# Fitting a helical minibinder to a cold-shock domain

An exposed protein surface that mixes aromatic rings with charged and polar groups poses a double problem: a binder must cover the rings while compensating the polar groups for the water they lose. The target here, a cold-shock domain (CSD) protein from Gammaproteobacteria, presented such a surface to a 90-residue minibinder.

Target sequence: MQTGVVKWFNNAKGYGFILSDIGHVDIFAHYSAIEMEGYRTLKAGQCVSYETVDGAKGLHASHIKLLETVHVPTAQFNDNKQAEPTKRSNLSESAETT

Starting binder: SPYQAAAVTAKVMQLVKGMTSRQRRAVLRKLRKLLRALRSGKASGAEIMRLYSDFGSVLQKSLDENGMTEEEERIVNSTMDILMEMIEAQ

In silico complex, binder last:
């Protein structure tokens, strides 16, 4: 098991990348590897646990699980707002197909 | 393919019109690195995916800072899709 932070995730295409906490390696994340109820998606800044699998195009994440809270893995020098809402903002990011 | 590379470049040029010179330069630099790696045939899959990830990060952050429109979001999605198709064709 490894931990990392979601670097970015494209909701329309269902993939993105996790930046590993150790080694700062980019790990490919496909929505099919996400273990959650409901619509499987990620957001930049979410802390996750996962396992790595060697793929033809580099490391892929498997068994991706959201960690309960946003943990800043290093010094907190950014000025993010403390918006720890139990967000449902995934509605605004999906299905802009018209 | 050279047509896919041209299409991606044209889409990115649309996206950078509203960016600062610094943002535009950073975006185009990452795009050029990725396209060169794809054309060379020498880059490993891991290196290409890192370049793709870096490009995606800088593009989305720059547009988010400027307030991404729905049209820009569609262009981003199309751009990233074409790039992924090019990567998968390796």
């Amino acid at each position: 098991m490894q931990t990392g932070v979601v670097k970015w995730f494209n909701n329309a295409k269902g993939y993105g990348f996790i930046l590993s906490d150790i080694g700062h390696v980019d790990i490919f994340a496909h929505y099919s590897a996400i273990e959650m109820e409901g619509y499987r998606t990620l957001k930049a800044g979410q802390c996750v646990s996962y396992e790595t699998v060697d793929g033809a195009k580099g490391l892929h994440a498997s068994h991706i699980k959201l960690l309960e809270t946003v943990h800043v893995p290093t010094a907190q020098f950014n000025d993010n707002k403390q918006a720890e809402p139990t967000k449902r903002s995934n509605l605004s990011e999906s299905a802009e197909t018209t | 393919s050279p047509y896919q590379a041209a299409a991606v470049t044209a889409k990115v040029m649309q996206l950078v019109k509203g960016m600062t010179s610094r943002q535009r330069r950073a975006v185009l630099r990452k795009l050029r690195k990725l396209l060169r790696a794809l054309r060379s045939g020498k880059a490993s899959g891991a290196e290409i995916m890192r370049l793709y990830s870096d490009f995606g990060s800088v593009l989305q952050k720059s547009l988010d800072e400027n307030g991404m429109t729905e049209e820009e979001e569609r262009i981003v999605n199309s751009t990233m899709d074409i790039l992924m198709e090019m990567i998968e064709a390796q």

All structures and effects on binding were computed from models of the complex, and none was measured.

Binder helices 3 and 4 faced the target's strands, which carried the aromatic W8, Y15, F17 and F28 beside K7, N10 and D26. Target loops added K13 and K57. Each mutant was compared with its parent, the best design up to that point, and substitutions were carried forward only where stated.

## Helix 3 and the target's aromatic face

G45P replaced a binder glycine that grazed target A56, K57 and G58. Modeling suggested that the binder lost affinity. The mutant could not be placed reliably, perhaps because proline strained the helix or crowded the target loop.

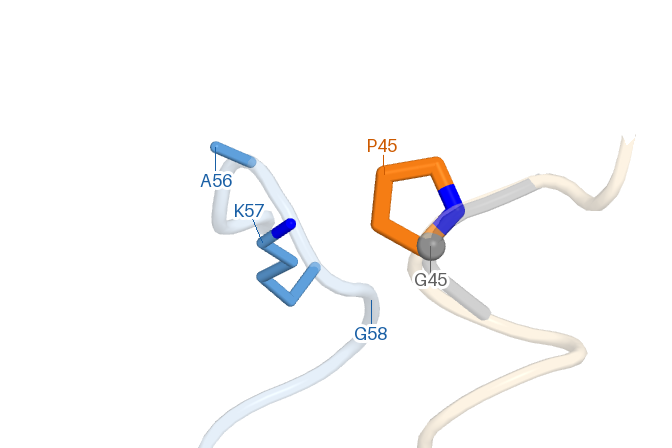
G45P overlaid on the parent's pose near target A56, K57 and G58, with the old residue in gray, the new in orange and the target's residues in blue. Each close-up shows one of several predicted models, with close polar atoms joined by dashes; the text goes by what most predictions agree on, which may be fewer bonds.

Y52F removed the hydroxyl from a tyrosine that lay against target W8, Y15 and F17 and hydrogen-bonded to Y15. The substitution was predicted to make binding much tighter, and this mutant became the parent. F52 kept all three ring contacts without the hydrogen bond. Burying the hydroxyl had probably cost more in lost hydration than the bond repaid.

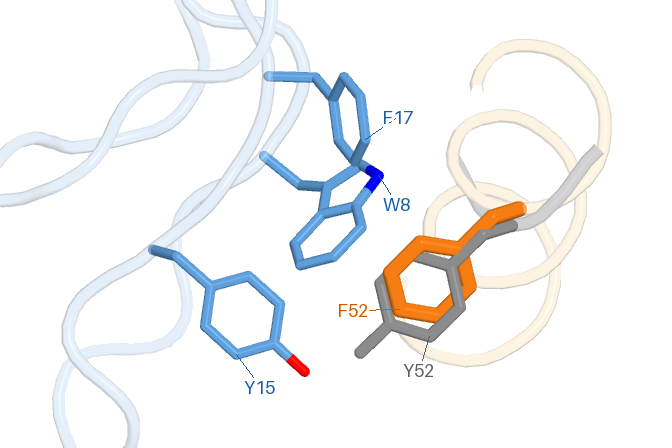
Y52F beside target W8, Y15 and F17.

## The flanking lysines and the rings between them

I87Y put a large ring on helix 4, where isoleucine had only brushed target K57. The mutant was expected to bind far less tightly than the parent. Y87 rested against K57 and hydrogen-bonded to the target backbone at K57 and G58, while binder E88 gained a backbone hydrogen bond to K57. These added contacts did not explain the loss.

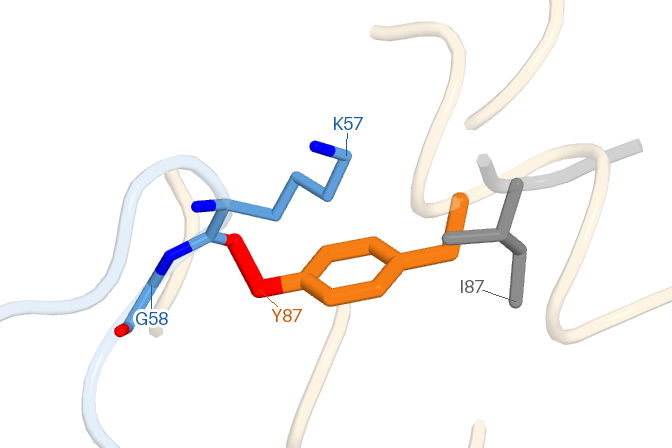
I87Y with target K57 and G58.

D54E lengthened an aspartate that formed a salt bridge with target K7 while sitting near the like-charged target D26. Modeled affinity fell sharply. E54 scarcely contacted K7, although binder E88 again gained its bond to target K57. The charge was unchanged, so the salt bridge probably depended on the shorter side chain's geometry.

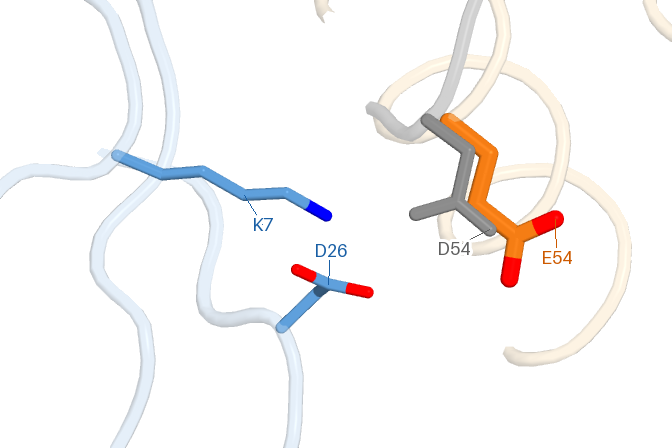
D54E with target K7 and D26.

F52V put a small branched side chain in place of the ring that met target W8, Y15 and F17. The change was predicted to weaken binding greatly. Valine reached only F17, suggesting that this position needed a broad surface as well as a nonpolar one.

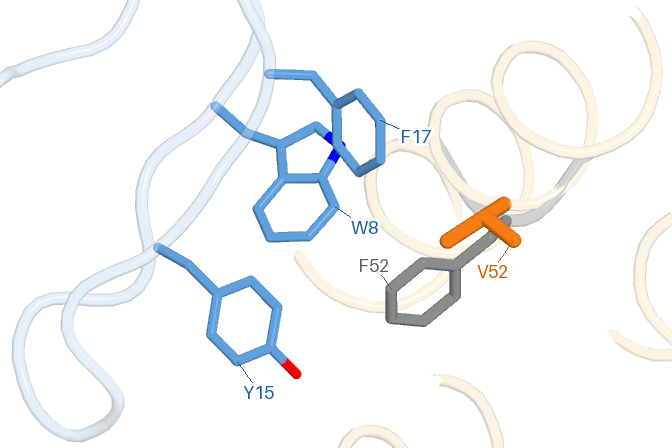
F52V beside target W8, Y15 and F17.

T20N+S57A changed a binder loop threonine with no lasting target contact and a helix 3 serine that leaned on target K7. The mutant was expected to bind about as tightly as the parent. N20 found no steady partner, and A57 lightly touched target K7 and W8, so the serine hydroxyl seemed dispensable.

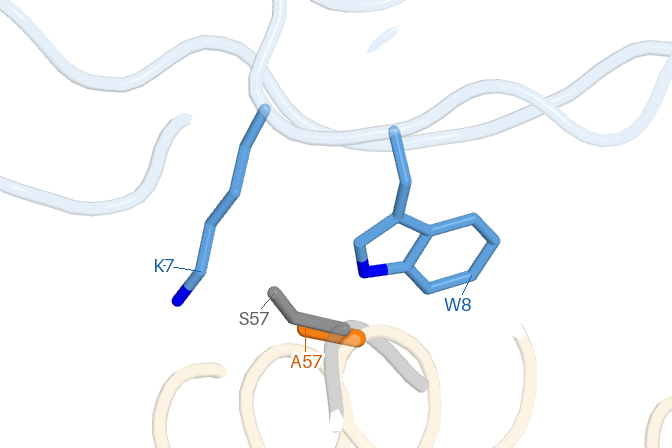
S57A near target K7 and W8.

## Polar contacts on both helices

S53K+V76H altered both helices. Binder S53 had hydrogen-bonded to target K7 and D26, made a backbone hydrogen bond to W8, and nestled against F17 and D26; V76 had just grazed target N10. Modeling suggested a large loss of affinity, and no dependable binding arrangement emerged. Lysine may have been too long for the serine's niche and repelled by K7, but the histidine could also have contributed.

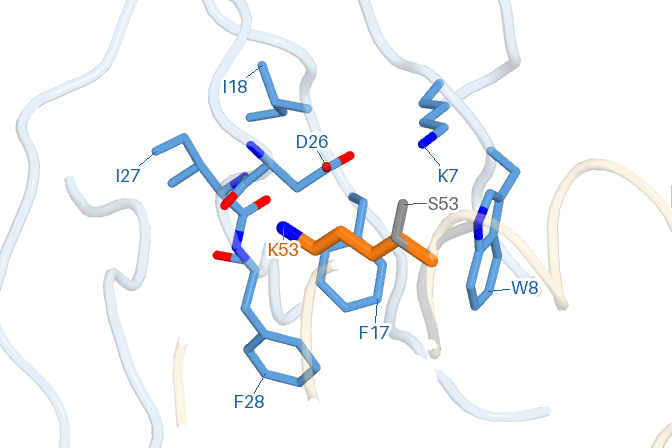
S53K overlaid on the parent's pose among target residues including K7, W8, F17 and D26.

N77Q extended a helix 4 asparagine that hydrogen-bonded to target N10 and lay against K13. The extra methylene was predicted to make binding much weaker. Q77 still bonded to N10 but contacted target A12 instead of K13, which suggested a poorer fit for the longer amide.

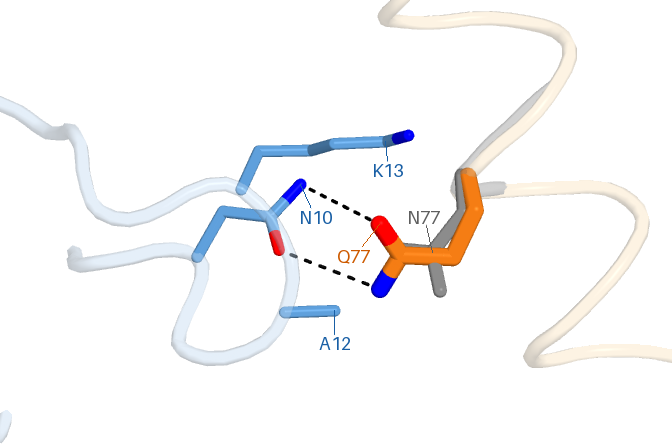
N77Q near target N10, A12 and K13, with the parent overlaid on the mutant's pose.

N77T offered a hydroxyl in place of that same amide beside target N10 and K13. This mutant was expected to bind far less tightly than the parent. Threonine preserved both the hydrogen bond and the K13 contact, leaving the loss unexplained, though its branched shape may have suited the site poorly.

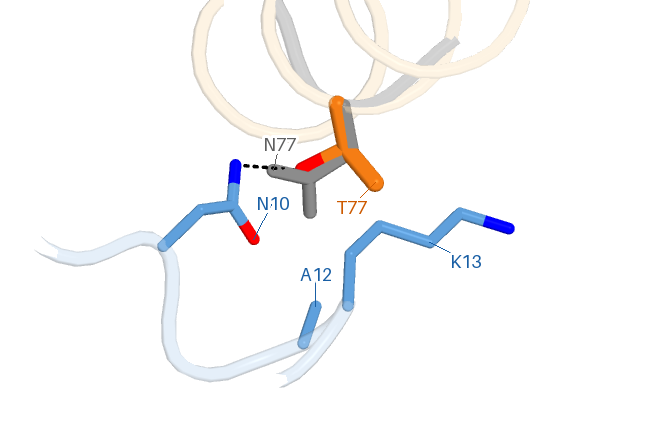
N77T near target N10, A12 and K13, with the parent overlaid on the mutant's pose.

R50V removed a helix 3 arginine that made only glancing contact with target D26. In the model, the binder lost affinity. Valine's contact was equally faint, so the cause may have been lost electrostatic attraction or valine's lower preference for helices.

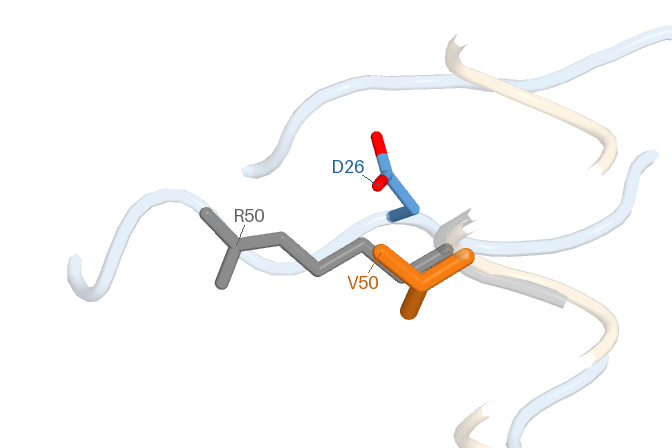
R50V near target D26.

R50K+Q90M exchanged that arginine near target D26 for lysine and replaced the binder's terminal glutamine, which made a backbone hydrogen bond to target K57. Together they were predicted to leave binding about the same. K50 formed a salt bridge with D26 but approached the positive target K7, while M90 only skimmed K57. Gains and losses may have canceled.

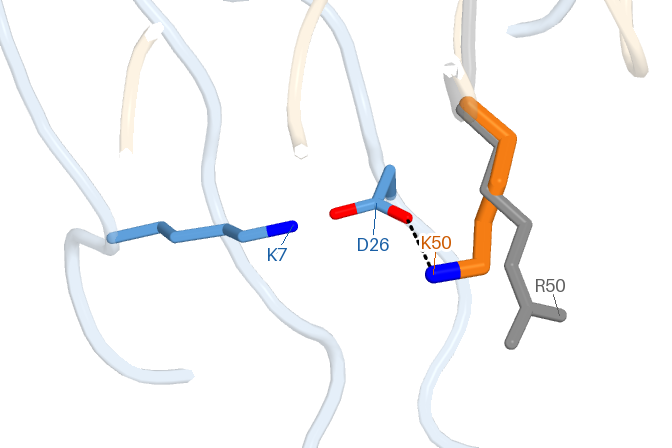
R50K with target K7 and D26.

## Helix 4 near target W8 and N10

M80R introduced a charge where methionine had rested on target W8. The mutant was expected to bind much more weakly than the parent. Its position on the target was uncertain, but a bulky, strongly hydrated group was plausibly costly to bury here.

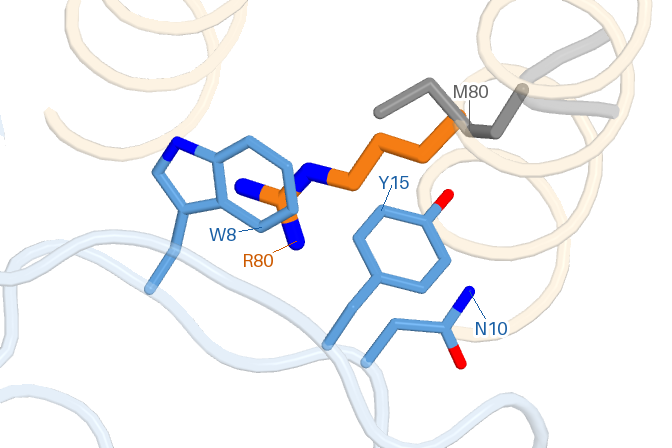
M80R with target W8, N10 and Y15.

N77L replaced the asparagine touching target N10 and K13 with a nonpolar residue of similar shape. Modeling indicated a steep drop in affinity and gave no trustworthy placement. Leucine's side chain could not hydrogen-bond to N10. Since glutamine and threonine had kept that bond and also fared badly, the site probably required asparagine's geometry and polarity together.

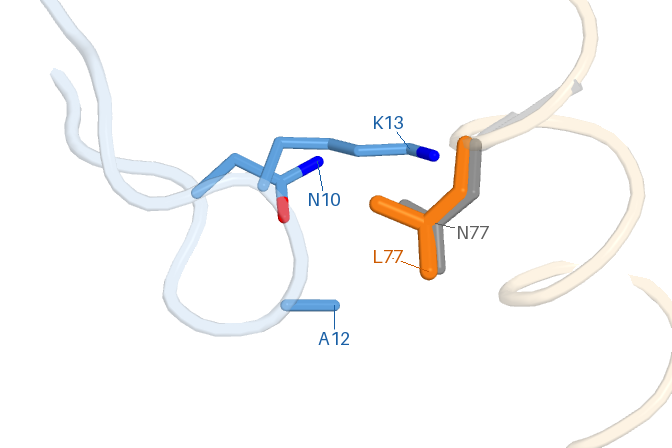
N77L overlaid on the parent's pose near target N10, A12 and K13.

## The edges at target K7 and K57

S57A+Q90Y changed the binder serine lying against target K7 and the terminal glutamine whose backbone bonded to target K57. The pair was predicted to tighten binding, and both substitutions passed into the new parent. A57 kept the K7 contact, and Y90 lay against K57, where a ring could cover the lysine's hydrocarbon stem. The neutral result for T20N+S57A pointed toward the tyrosine, but neither substitution was tested alone.

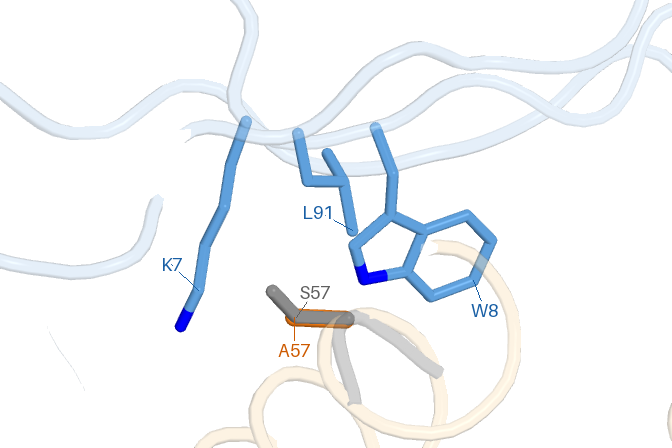
S57A near target K7, W8 and L91, with the parent overlaid on the mutant's pose.

A57E placed an acid where the binder's alanine met target K7. The mutant was expected to bind about as well as the parent, and alanine stayed. E57 kept the contact and added a salt bridge to K7. That lysine already had a partner in binder D54, and a second ion pair may only have repaid its own desolvation.

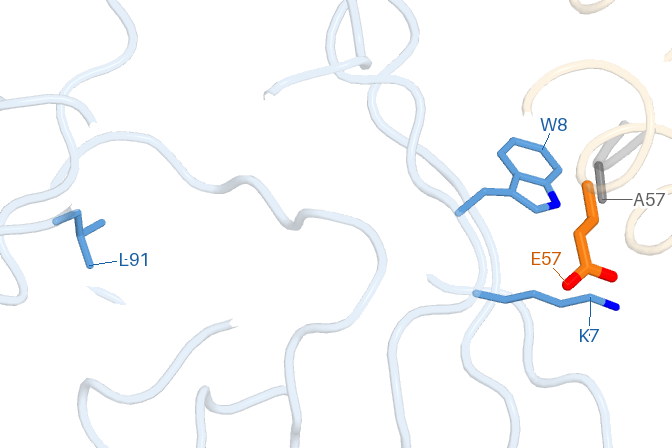
A57E with target K7, W8 and L91.

## Helix 4 near target K13 and Y15

M80L replaced a methionine that touched target W8 and made a backbone hydrogen bond to Y15. Modeling suggested that the binder gained affinity, and this mutant became the parent. L80 preserved the backbone bond while its side chain settled against target N10. Leucine may have filled the space with less flexibility to lose on binding.

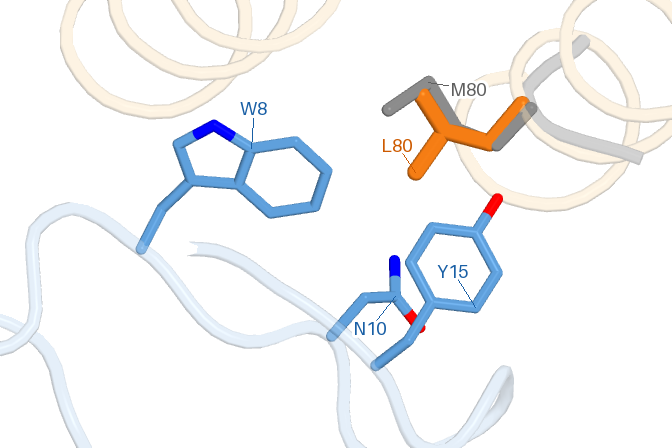
M80L with target W8, N10 and Y15.

L80V+Y90W shortened the leucine beside target N10 and Y15 and enlarged the ring on target K57. The combination was predicted to make binding far weaker. V80 retained the backbone bond but leaned on Y15 instead of N10, and W90 hardly met K57. Binder I87 also traded its backbone hydrogen bond to K57 for a packing contact. A poorer fit at either site could have been responsible.

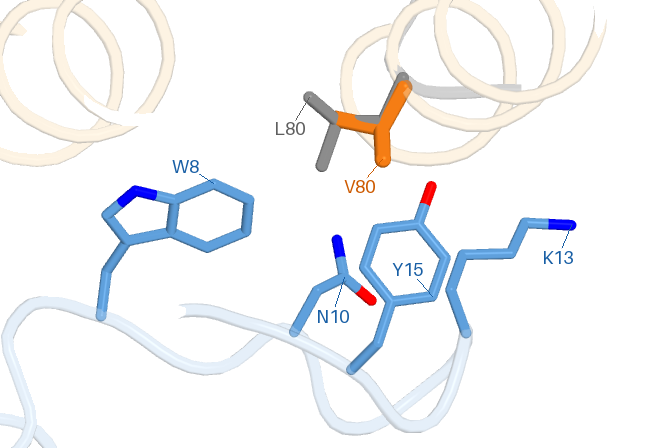
L80V with target W8, N10, K13 and Y15.

D81W replaced an aspartate that lay against target K13 and formed a salt bridge with it. The mutant was expected to bind far less tightly than the parent. Tryptophan still touched K13, but its bulk apparently could not make up for the lost charge pairing.

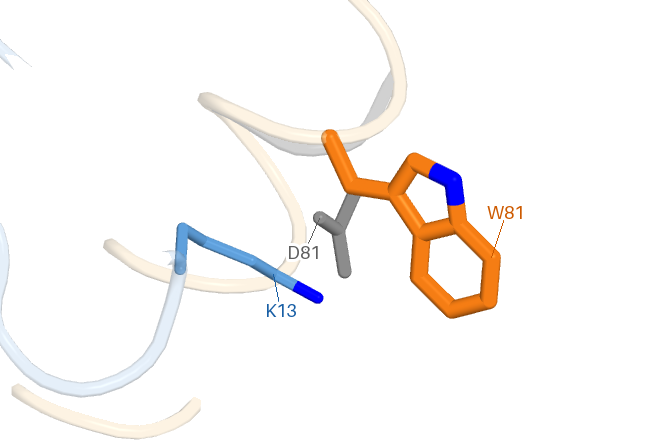
D81W beside target K13.

## The interface as a whole

The best design carried Y52F+S57A+M80L+Q90Y. Its interface was modeled with confidence, and it was predicted to bind far more tightly than the starting binder.

Final binder: SPYQAAAVTAKVMQLVKGMTSRQRRAVLRKLRKLLRALRSGKASGAEIMRLFSDFGAVLQKSLDENGMTEEEERIVNSTLDILMEMIEAY

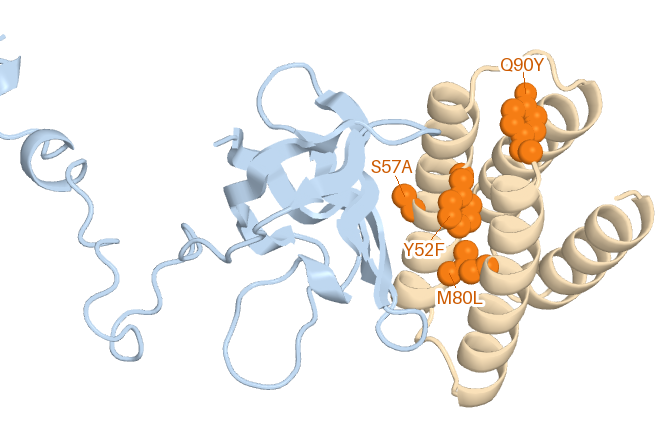
The final complex, with the target in pale blue, the binder in pale orange and the side chains that differ from the start as orange spheres.

The predictions favored a nonpolar cover for the target's aromatic face, with phenylalanine at binder position 52 spanning target W8, Y15 and F17. Binder M49 and M84 extended that cover to target F28, although neither was varied. Leucine was preferred at position 80, and tyrosine at 90 was favored together with alanine at 57, a position that also tolerated glutamate.

Around this center, the models favored short polar side chains on the binder: D54 and D81 paired with target K7 and K13, and N77 bonded to target N10. Binder S53 probably belonged in this group, though it was changed only alongside V76. The predictions argued against proline at 45, valine at 50, a hydroxyl or a small side chain at 52, arginine at 80 and tyrosine at 87. They also disfavored lengthening D54 or N77, even with the same functional group.